A binder for this site on an arsenite methyltransferase from the Parcubacteria group faces a mixed surface. Glycine-rich loops and aromatic side chains lie beside a helix bearing both positive and negative charges, so covering the greasy parts also means living with their polar neighbors. All structures and binding effects here are model predictions, and experiments might show otherwise.

Target sequence: MFVKPEAIAKILDILPGMKVADFGAGAGFYTIPIAKKVGAAGKVYSLDIRKEALELIRSKSREMRLLNVETLLTDIEANEGSHLKDGSVDMVIISNILFQVEGKKKIAEEAFRILKPSGRVAVVEWDEEKKVFGPPLSHRVNRQAAEDFFLKSGFVFEKEFNAGESHYGIIFKRTK

Starting binder, a 64-residue helical miniprotein: MTKEEKREKARKEAKEDLKEGKERYKDEPKDAAFVQAEFDKAEEEGTEKAYKKFLLFVWRFVQG

The predicted pose of the binder on its target:
């Protein structure tokens, strides 16, 4: 049903030393395996609006002796909502956020702003195939809609990736 | 629909997705407990809004 955590870094082509921002980090599904892969020379910025989710991520980080995870309590829909500097990260993860926000353009613009030139954003959202679990179909952001949002924000399509049976995954690349 | 019918519909949906969320984390007790705790908050309040808030939470929390 879902991608196994140990496969995530390979699927996303995560390299040692990368700096990665996880928009809406939740349980740390992406944060934890990515932090393991980027290692001490890299960093993961885990952003969430829920204090309790960030506390869970910090607890998991301590148990696994990960020193390269920084949590930020923030609303990513706000102007410059990541509080990260221009061109400071190699990759942004946007997972299960777009279906529930109105500020999709602001989120794509924030990703563009903080990414280095040629940096990448991975978008993971609910697929239209499965109807039993997840948000109503009318709220879901399909592949074409995601492409339209990110292309208009200065990205180009790079590839699709396996995000599990209930989700689709697309990598976009920042041009220039 | 009446307010009570909307509340019960939201509650039924929340219970179904609680089951799926806990199954996703069946081997990760801290995550499963966190999902259950969020549902318990919705049950304590008992309103349509509380159940919908739980649904938005679980859909974000159970990531691909």
């Amino acid at each position: 049903m879902f991608v196994k955590p140990e496969a995530i870094a390979k699927i996303l082509d995560i390299l040692p030393g990368m700096k990665v921002a996880d928009f809406g980090a939740g349980a740390g599904f992406y944060t934890i395996p990515i932090a393991k892969k980027v290692g001490a020379a890299g960093k993961v910025y885990s952003l969430d609006i829920r204090k309790e989710a960030l506390e869970l991520i910090r607890s998991k980080s301590r148990e696994m002796r990960l020193l390269n995870v920084e949590t930020l309590l923030t609303d990513i829909e706000a102007n410059e909502g990541s509080h990260l500097k221009d061109g400071s990260v190699d990759m942004v993860i946007i997972s299960n956020i777009l279906f529930q926000v109105e500020g999709k353009k602001k989120i794509a613009e924030e990703a563009f702003r903080i990414l280095k030139p040629s940096g990448r954003v991975a978008v993971v959202e609910w697929d239209e195939e499965k109807k039993v679990f997840g948000p109503p179909l009318s709220h879901r952001v399909n592949r074409q809609a995601a492409e339209d949002f990110f292309l208009k924000s200065g990205f180009v399509f790079e590839k699709e990736f396996n995000a599990g049976e209930s989700h689709y995954g697309i990598i976009f690349k920042r041009t220039k | 629909m009446t307010k009570e019918e909307k509340r019960e519909k939201a509650r039924k949906e929340a219970k179904e997705d609680l089951k799926e969320g806990k199954e996703r984390y069946k081997d990760e007790p801290k995550d499963a407990a966190f999902v259950q705790a969020e549902f318990d908050k919705a049950e304590e309040e008992g309103t349509e809004k509380a159940y919908k808030k739980f649904l938005l939470f679980v859909w974000r929390f159970v990531q691909g």

Each variant changes the binder and is compared with the incumbent, the best design so far.

## Variant 1: F34W and K53R

With F34W in helix 2 and K53R in helix 3, we'd expect binding on par with the incumbent's. Tryptophan covers the same target residues as phenylalanine, E52, A53 and L56, while position 53 gives up a glancing touch on target R50. Neither change is kept.

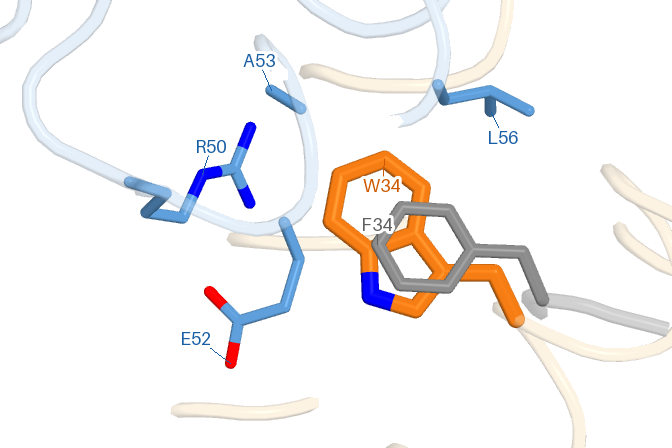
F34W beside target R50, E52, A53 and L56, with the old side chain gray, the new one orange and target residues blue. The close-ups each come from a single predicted structure, whose polar contacts are dashed; the description keeps to bonds found in a majority of the models.

## Variant 2: F34Y and Q63R

F34Y and Q63R improve predicted target engagement. Tyrosine preserves the ring's packing and adds a hydrogen bond to target R50. In the binder's tail, arginine keeps glutamine's contact with target F29 and extends to hydrogen-bond with Y30, N96 and H167. Either could be responsible, and both enter the new incumbent.

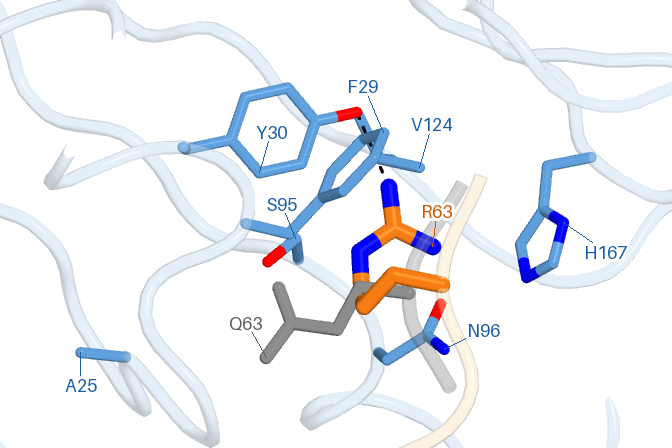
Q63R among target F29, Y30, N96 and H167.

## Variant 3: G21N and R24K

Together, G21N and R24K in helix 1 are predicted to reduce affinity. Position 21 makes no steady contact before or after, and lysine rests on target F2 as arginine did. Binder V62 and R63 lose some packing, but the cause is unclear.

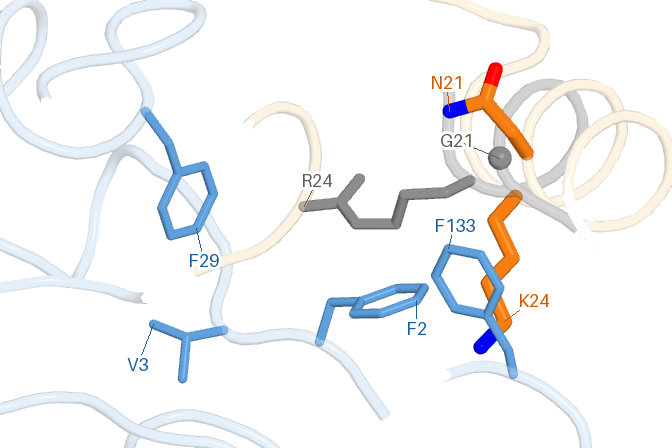
G21N and R24K with target F2, V3, F29 and F133.

## Variant 4: G64Q

The G64Q variant's computed affinity is about unchanged. The terminal residue keeps its backbone hydrogen bond to target V3 and now touches F2, G164, S166 and H167, while binder R63 leaves target Y30. The extra contact brings no clear gain, so glycine stays.

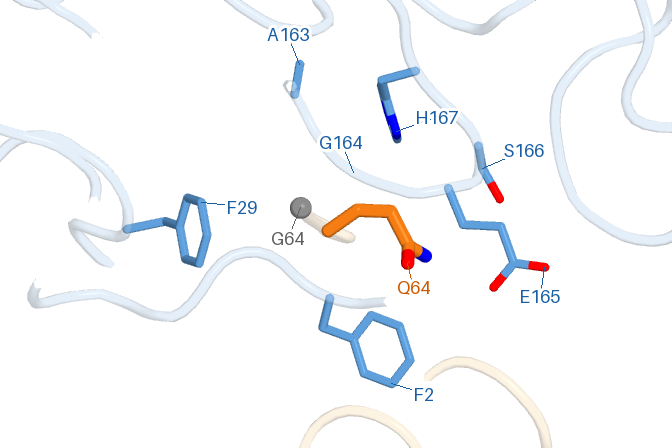
G64Q near target F2, G164, S166 and H167.

## Variant 5: K30Y and K41S

In the modelled complex, K30Y with K41S binds far less favorably. These helix 2 lysines had formed salt bridges with target E63 and E52, respectively. Losing both positive charges is a plausible cause, but the variant cannot be placed reliably, so its contacts are unknown.

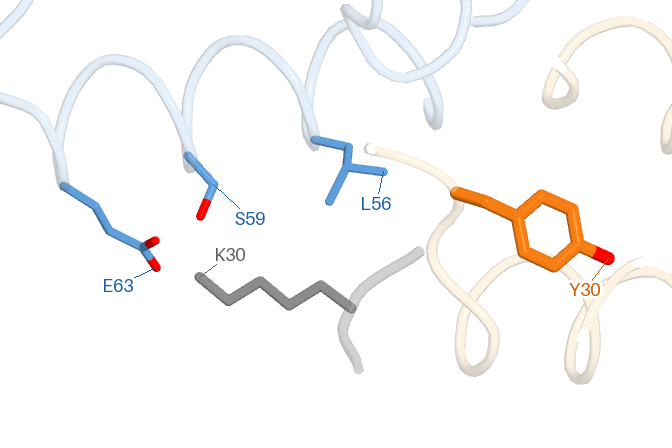
K30Y laid onto the incumbent's pose, beside target L56, S59 and E63.

## Variant 6: F57Y

For F57Y in helix 3, we'd expect weaker binding. The ring still lies against target R50, but binder E38 loses its salt bridge to that arginine and binder Y34 slips off target A53. The added hydroxyl may disturb this shared corner.

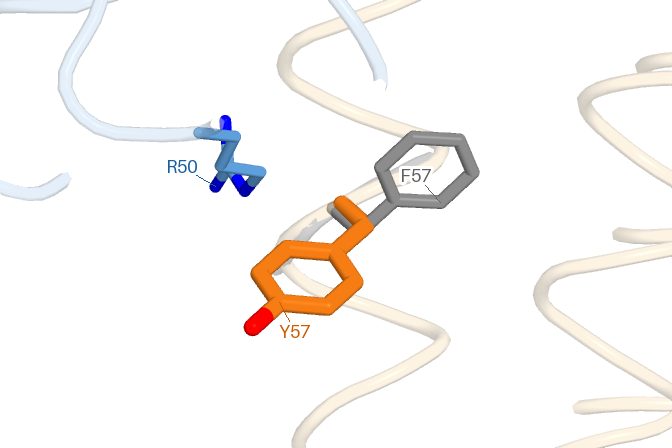
F57Y against target R50.

## Variant 7: F61W

F61W, also in helix 3, reduces predicted engagement. Tryptophan keeps the contacts with target G26 and A27 and spreads onto A53 and L56. Meanwhile binder Y34 loses A53 and binder K41 loses its bridge to E52, suggesting that the bigger ring crowds helix 2.

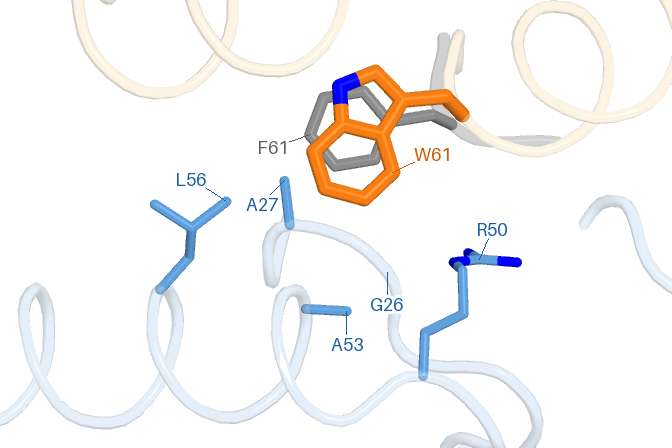
F61W with target G26, A27, A53 and L56.

## Variant 8: R24Y and E38L

R24Y with E38L is predicted to cut affinity sharply. Arginine had rested on target F2, and glutamate had paired with target R50, albeit near the like-charged E52. Leucine cannot make that salt bridge, but no trustworthy pose emerges to apportion the loss.

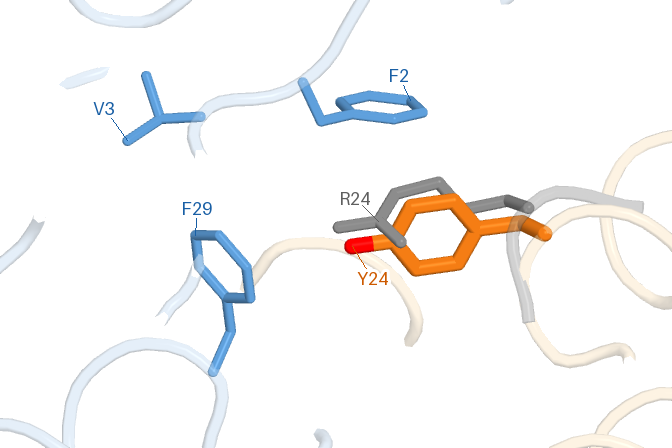
R24Y near target F2, V3 and F29.

## Variant 9: R24Y and Y34F

With R24Y and Y34F, computed affinity decreases. Position 24 still touches target F2, and phenylalanine retains the packing at 34 but cannot hydrogen-bond to target R50. That hints at a useful hydroxyl, although R24Y could equally be responsible.

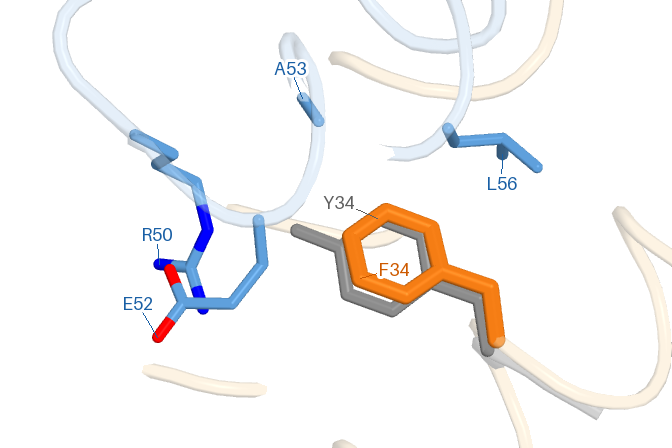
Y34F beside target R50, E52, A53 and L56.

## Variant 10: W59F and R60Q

In the modelled complex, W59F with R60Q binds less favorably. At the end of helix 3, the smaller ring loses target P136, and its backbone no longer bonds to N96. Glutamine trades a salt bridge with target D48 for hydrogen bonds to R50 and Q100. Poorer filling of the tryptophan's site may matter, though neither change is isolated.

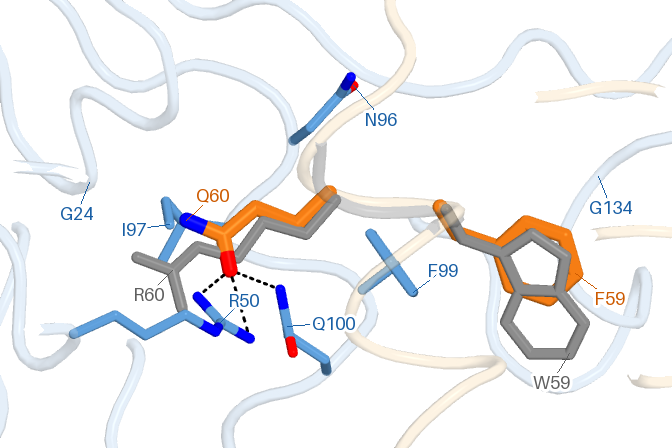
W59F and R60Q among target R50, N96, F99, Q100 and G134.

## Variant 11: E20D and Y34L

For E20D with Y34L, we'd expect much weaker binding. In helix 1, aspartate still touches target F133. Leucine, however, keeps only target E52, losing A53, L56 and the hydrogen bond to R50. A broad ring probably covers this helix better, though E20D may contribute.

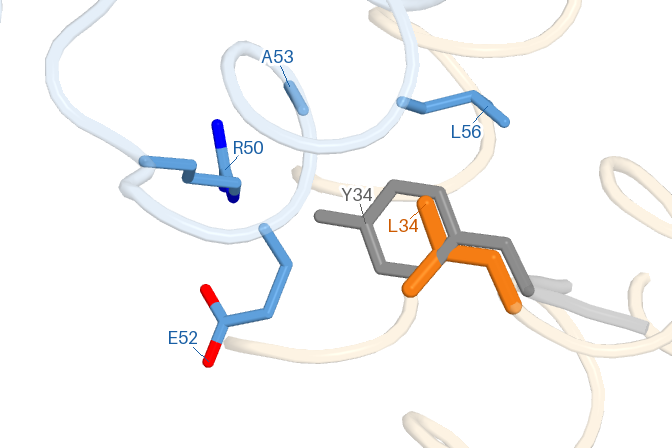
Y34L beside target R50, E52, A53 and L56.

## Variant 12: R60S

R60S improves predicted engagement. Arginine had bridged to target D48, but at the price of sitting near the positive R50. Serine instead touches target F99 and hydrogen-bonds to Q100. Relief from repulsion and bulk may outweigh the lost bridge. Glutamine also removed the charge, but it is larger and came with W59F. S60 joins the incumbent.

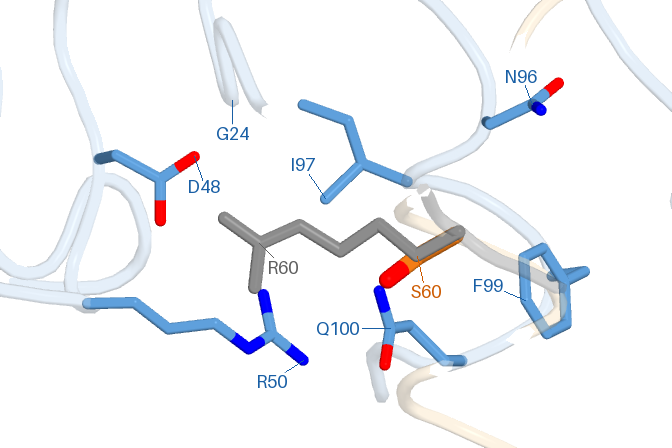
R60S among target D48, R50, F99 and Q100.

## Variant 13: F57W and R63T

F57W with R63T is predicted to lower affinity greatly. Phenylalanine had lain against target R50, while arginine now reached target F29, S95 and the G24 backbone. Threonine is probably too short for that, and tryptophan may be too bulky, but the pose is too uncertain to tell.

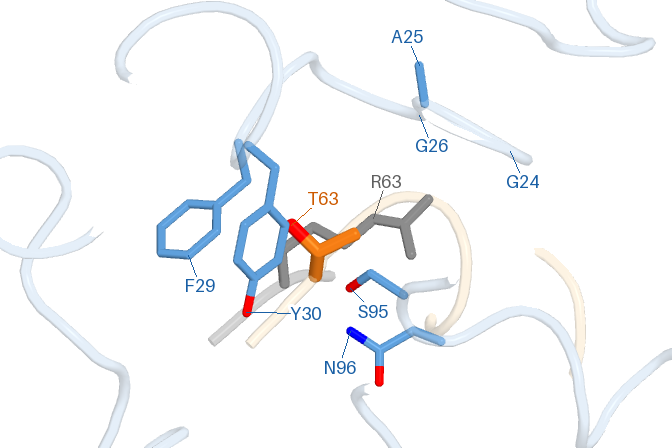
R63T near target G24, F29 and S95.

## Variant 14: F57M

The F57M variant's computed affinity falls. Methionine only grazes target R50, where phenylalanine packed against it. Taken with F57Y, this suggests a preference for a flat, unadorned ring beside the arginine.

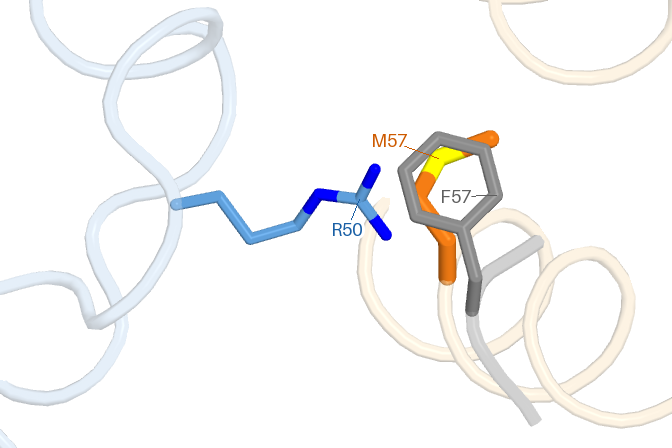
F57M next to target R50.

## Variant 15: K30R and F61M

In the modelled complex, K30R with F61M binds more favorably. Arginine replaces a hydrogen bond to target S59 with packing on L56 and a salt bridge to E63. Methionine touches only target A27, giving up G26 and L56, yet binder W59 and V62 gain contact with target W126, and V62's backbone bonds to H167. A slimmer residue may let the tail settle. Both changes are carried forward.

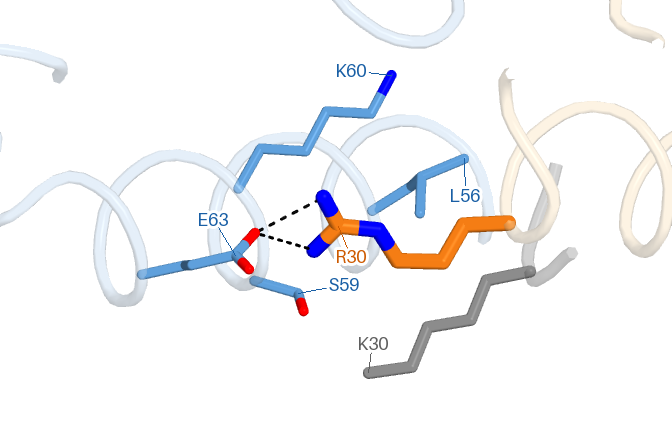
K30R beside target L56, S59, K60 and E63.

## Variant 16: E44A and M61F

For E44A with M61F, we'd expect weaker binding. Position 44 in helix 2 has no steady target contact either way. Phenylalanine recovers target G26 and L56, but binder V62 loses W126 and H167. This supports the idea that a ring at 61 hinders the tail, though E44A accompanies it.

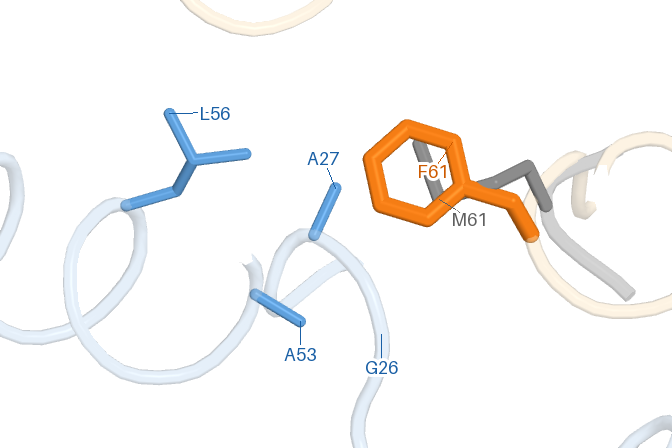
M61F with target G26, A27, A53 and L56.

## Variant 17: D31E and G64R

D31E with G64R greatly reduces predicted engagement. In helix 2, glutamate preserves the salt bridge to target K60 and adds L56. Arginine touches target F2, F133 and H167, but the terminal backbone bond to V3 disappears, as does binder V62's to H167. A displaced tail is one possible explanation.

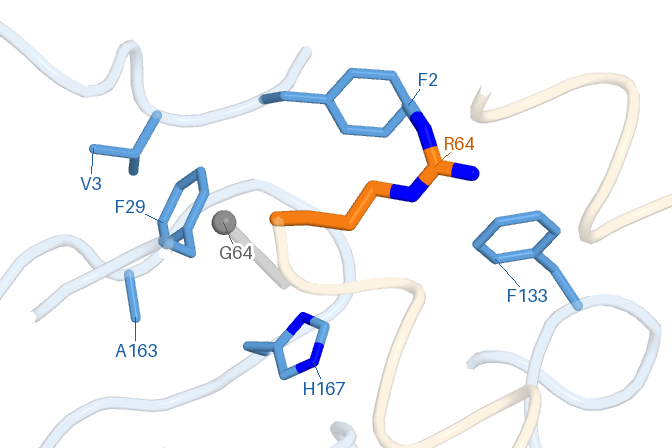
G64R near target F2, V3, F133 and H167.

## Variant 18: G64Q

On the current incumbent, G64Q is predicted to reduce affinity. Glutamine keeps the V3 backbone bond and now hydrogen-bonds to target Y30 and S95. But binder R63 loses its packing on S95, and binder W59 and V62 lose backbone bonds to N96 and H167, respectively. A change that was neutral earlier now seems to compete with its neighbors.

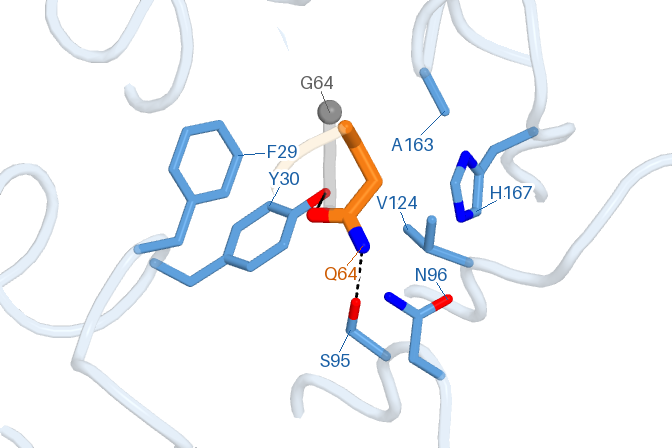
G64Q among target F29, Y30, S95 and H167.

## What this target wants

The best design is variant 15, carrying K30R, F34Y, R60S, F61M and Q63R. It has a confidently modelled interface and is predicted to bind far better than the start.

Final sequence: MTKEEKREKARKEAKEDLKEGKERYKDEPRDAAYVQAEFDKAEEEGTEKAYKKFLLFVWSMVRG

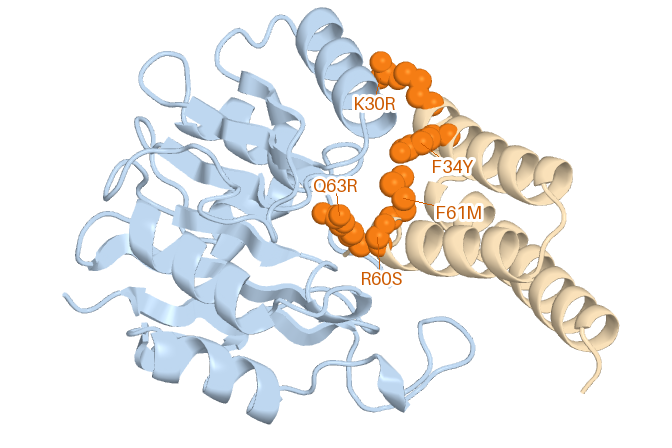
The final complex, with the target pale blue, the binder pale orange and side chains that differ from the start as orange spheres.

The predictions favor a closely fitted helix 3 and tail. Binder W59 spreads across target F99, W126 and F133 through P136, V62 packs on W126 and F133, and R63 reaches the G24 backbone. Backbone hydrogen bonds to target N96, W126, H167 and V3 hold this stretch down. It seems to suit phenylalanine at 57, small neutral serine at 60, flexible methionine at 61 and glycine at 64.

On binder helix 2, they favor an aromatic ring at 34 over target E52, A53 and L56. Tyrosine is the one retained, although its bond to R50 is absent from the final model. Around it sit complementary charges: binder R30, D31 and K41 pair with target E63, K60 and E52. From helix 1, binder D17 and E20 rest on target F133, and R24 on F2.

The models argue against stripping helix 2 of its charges, putting arginine at 60 beside target R50, or adding bulk at 61 and 64, where a side chain's new contacts can cost its neighbors theirs.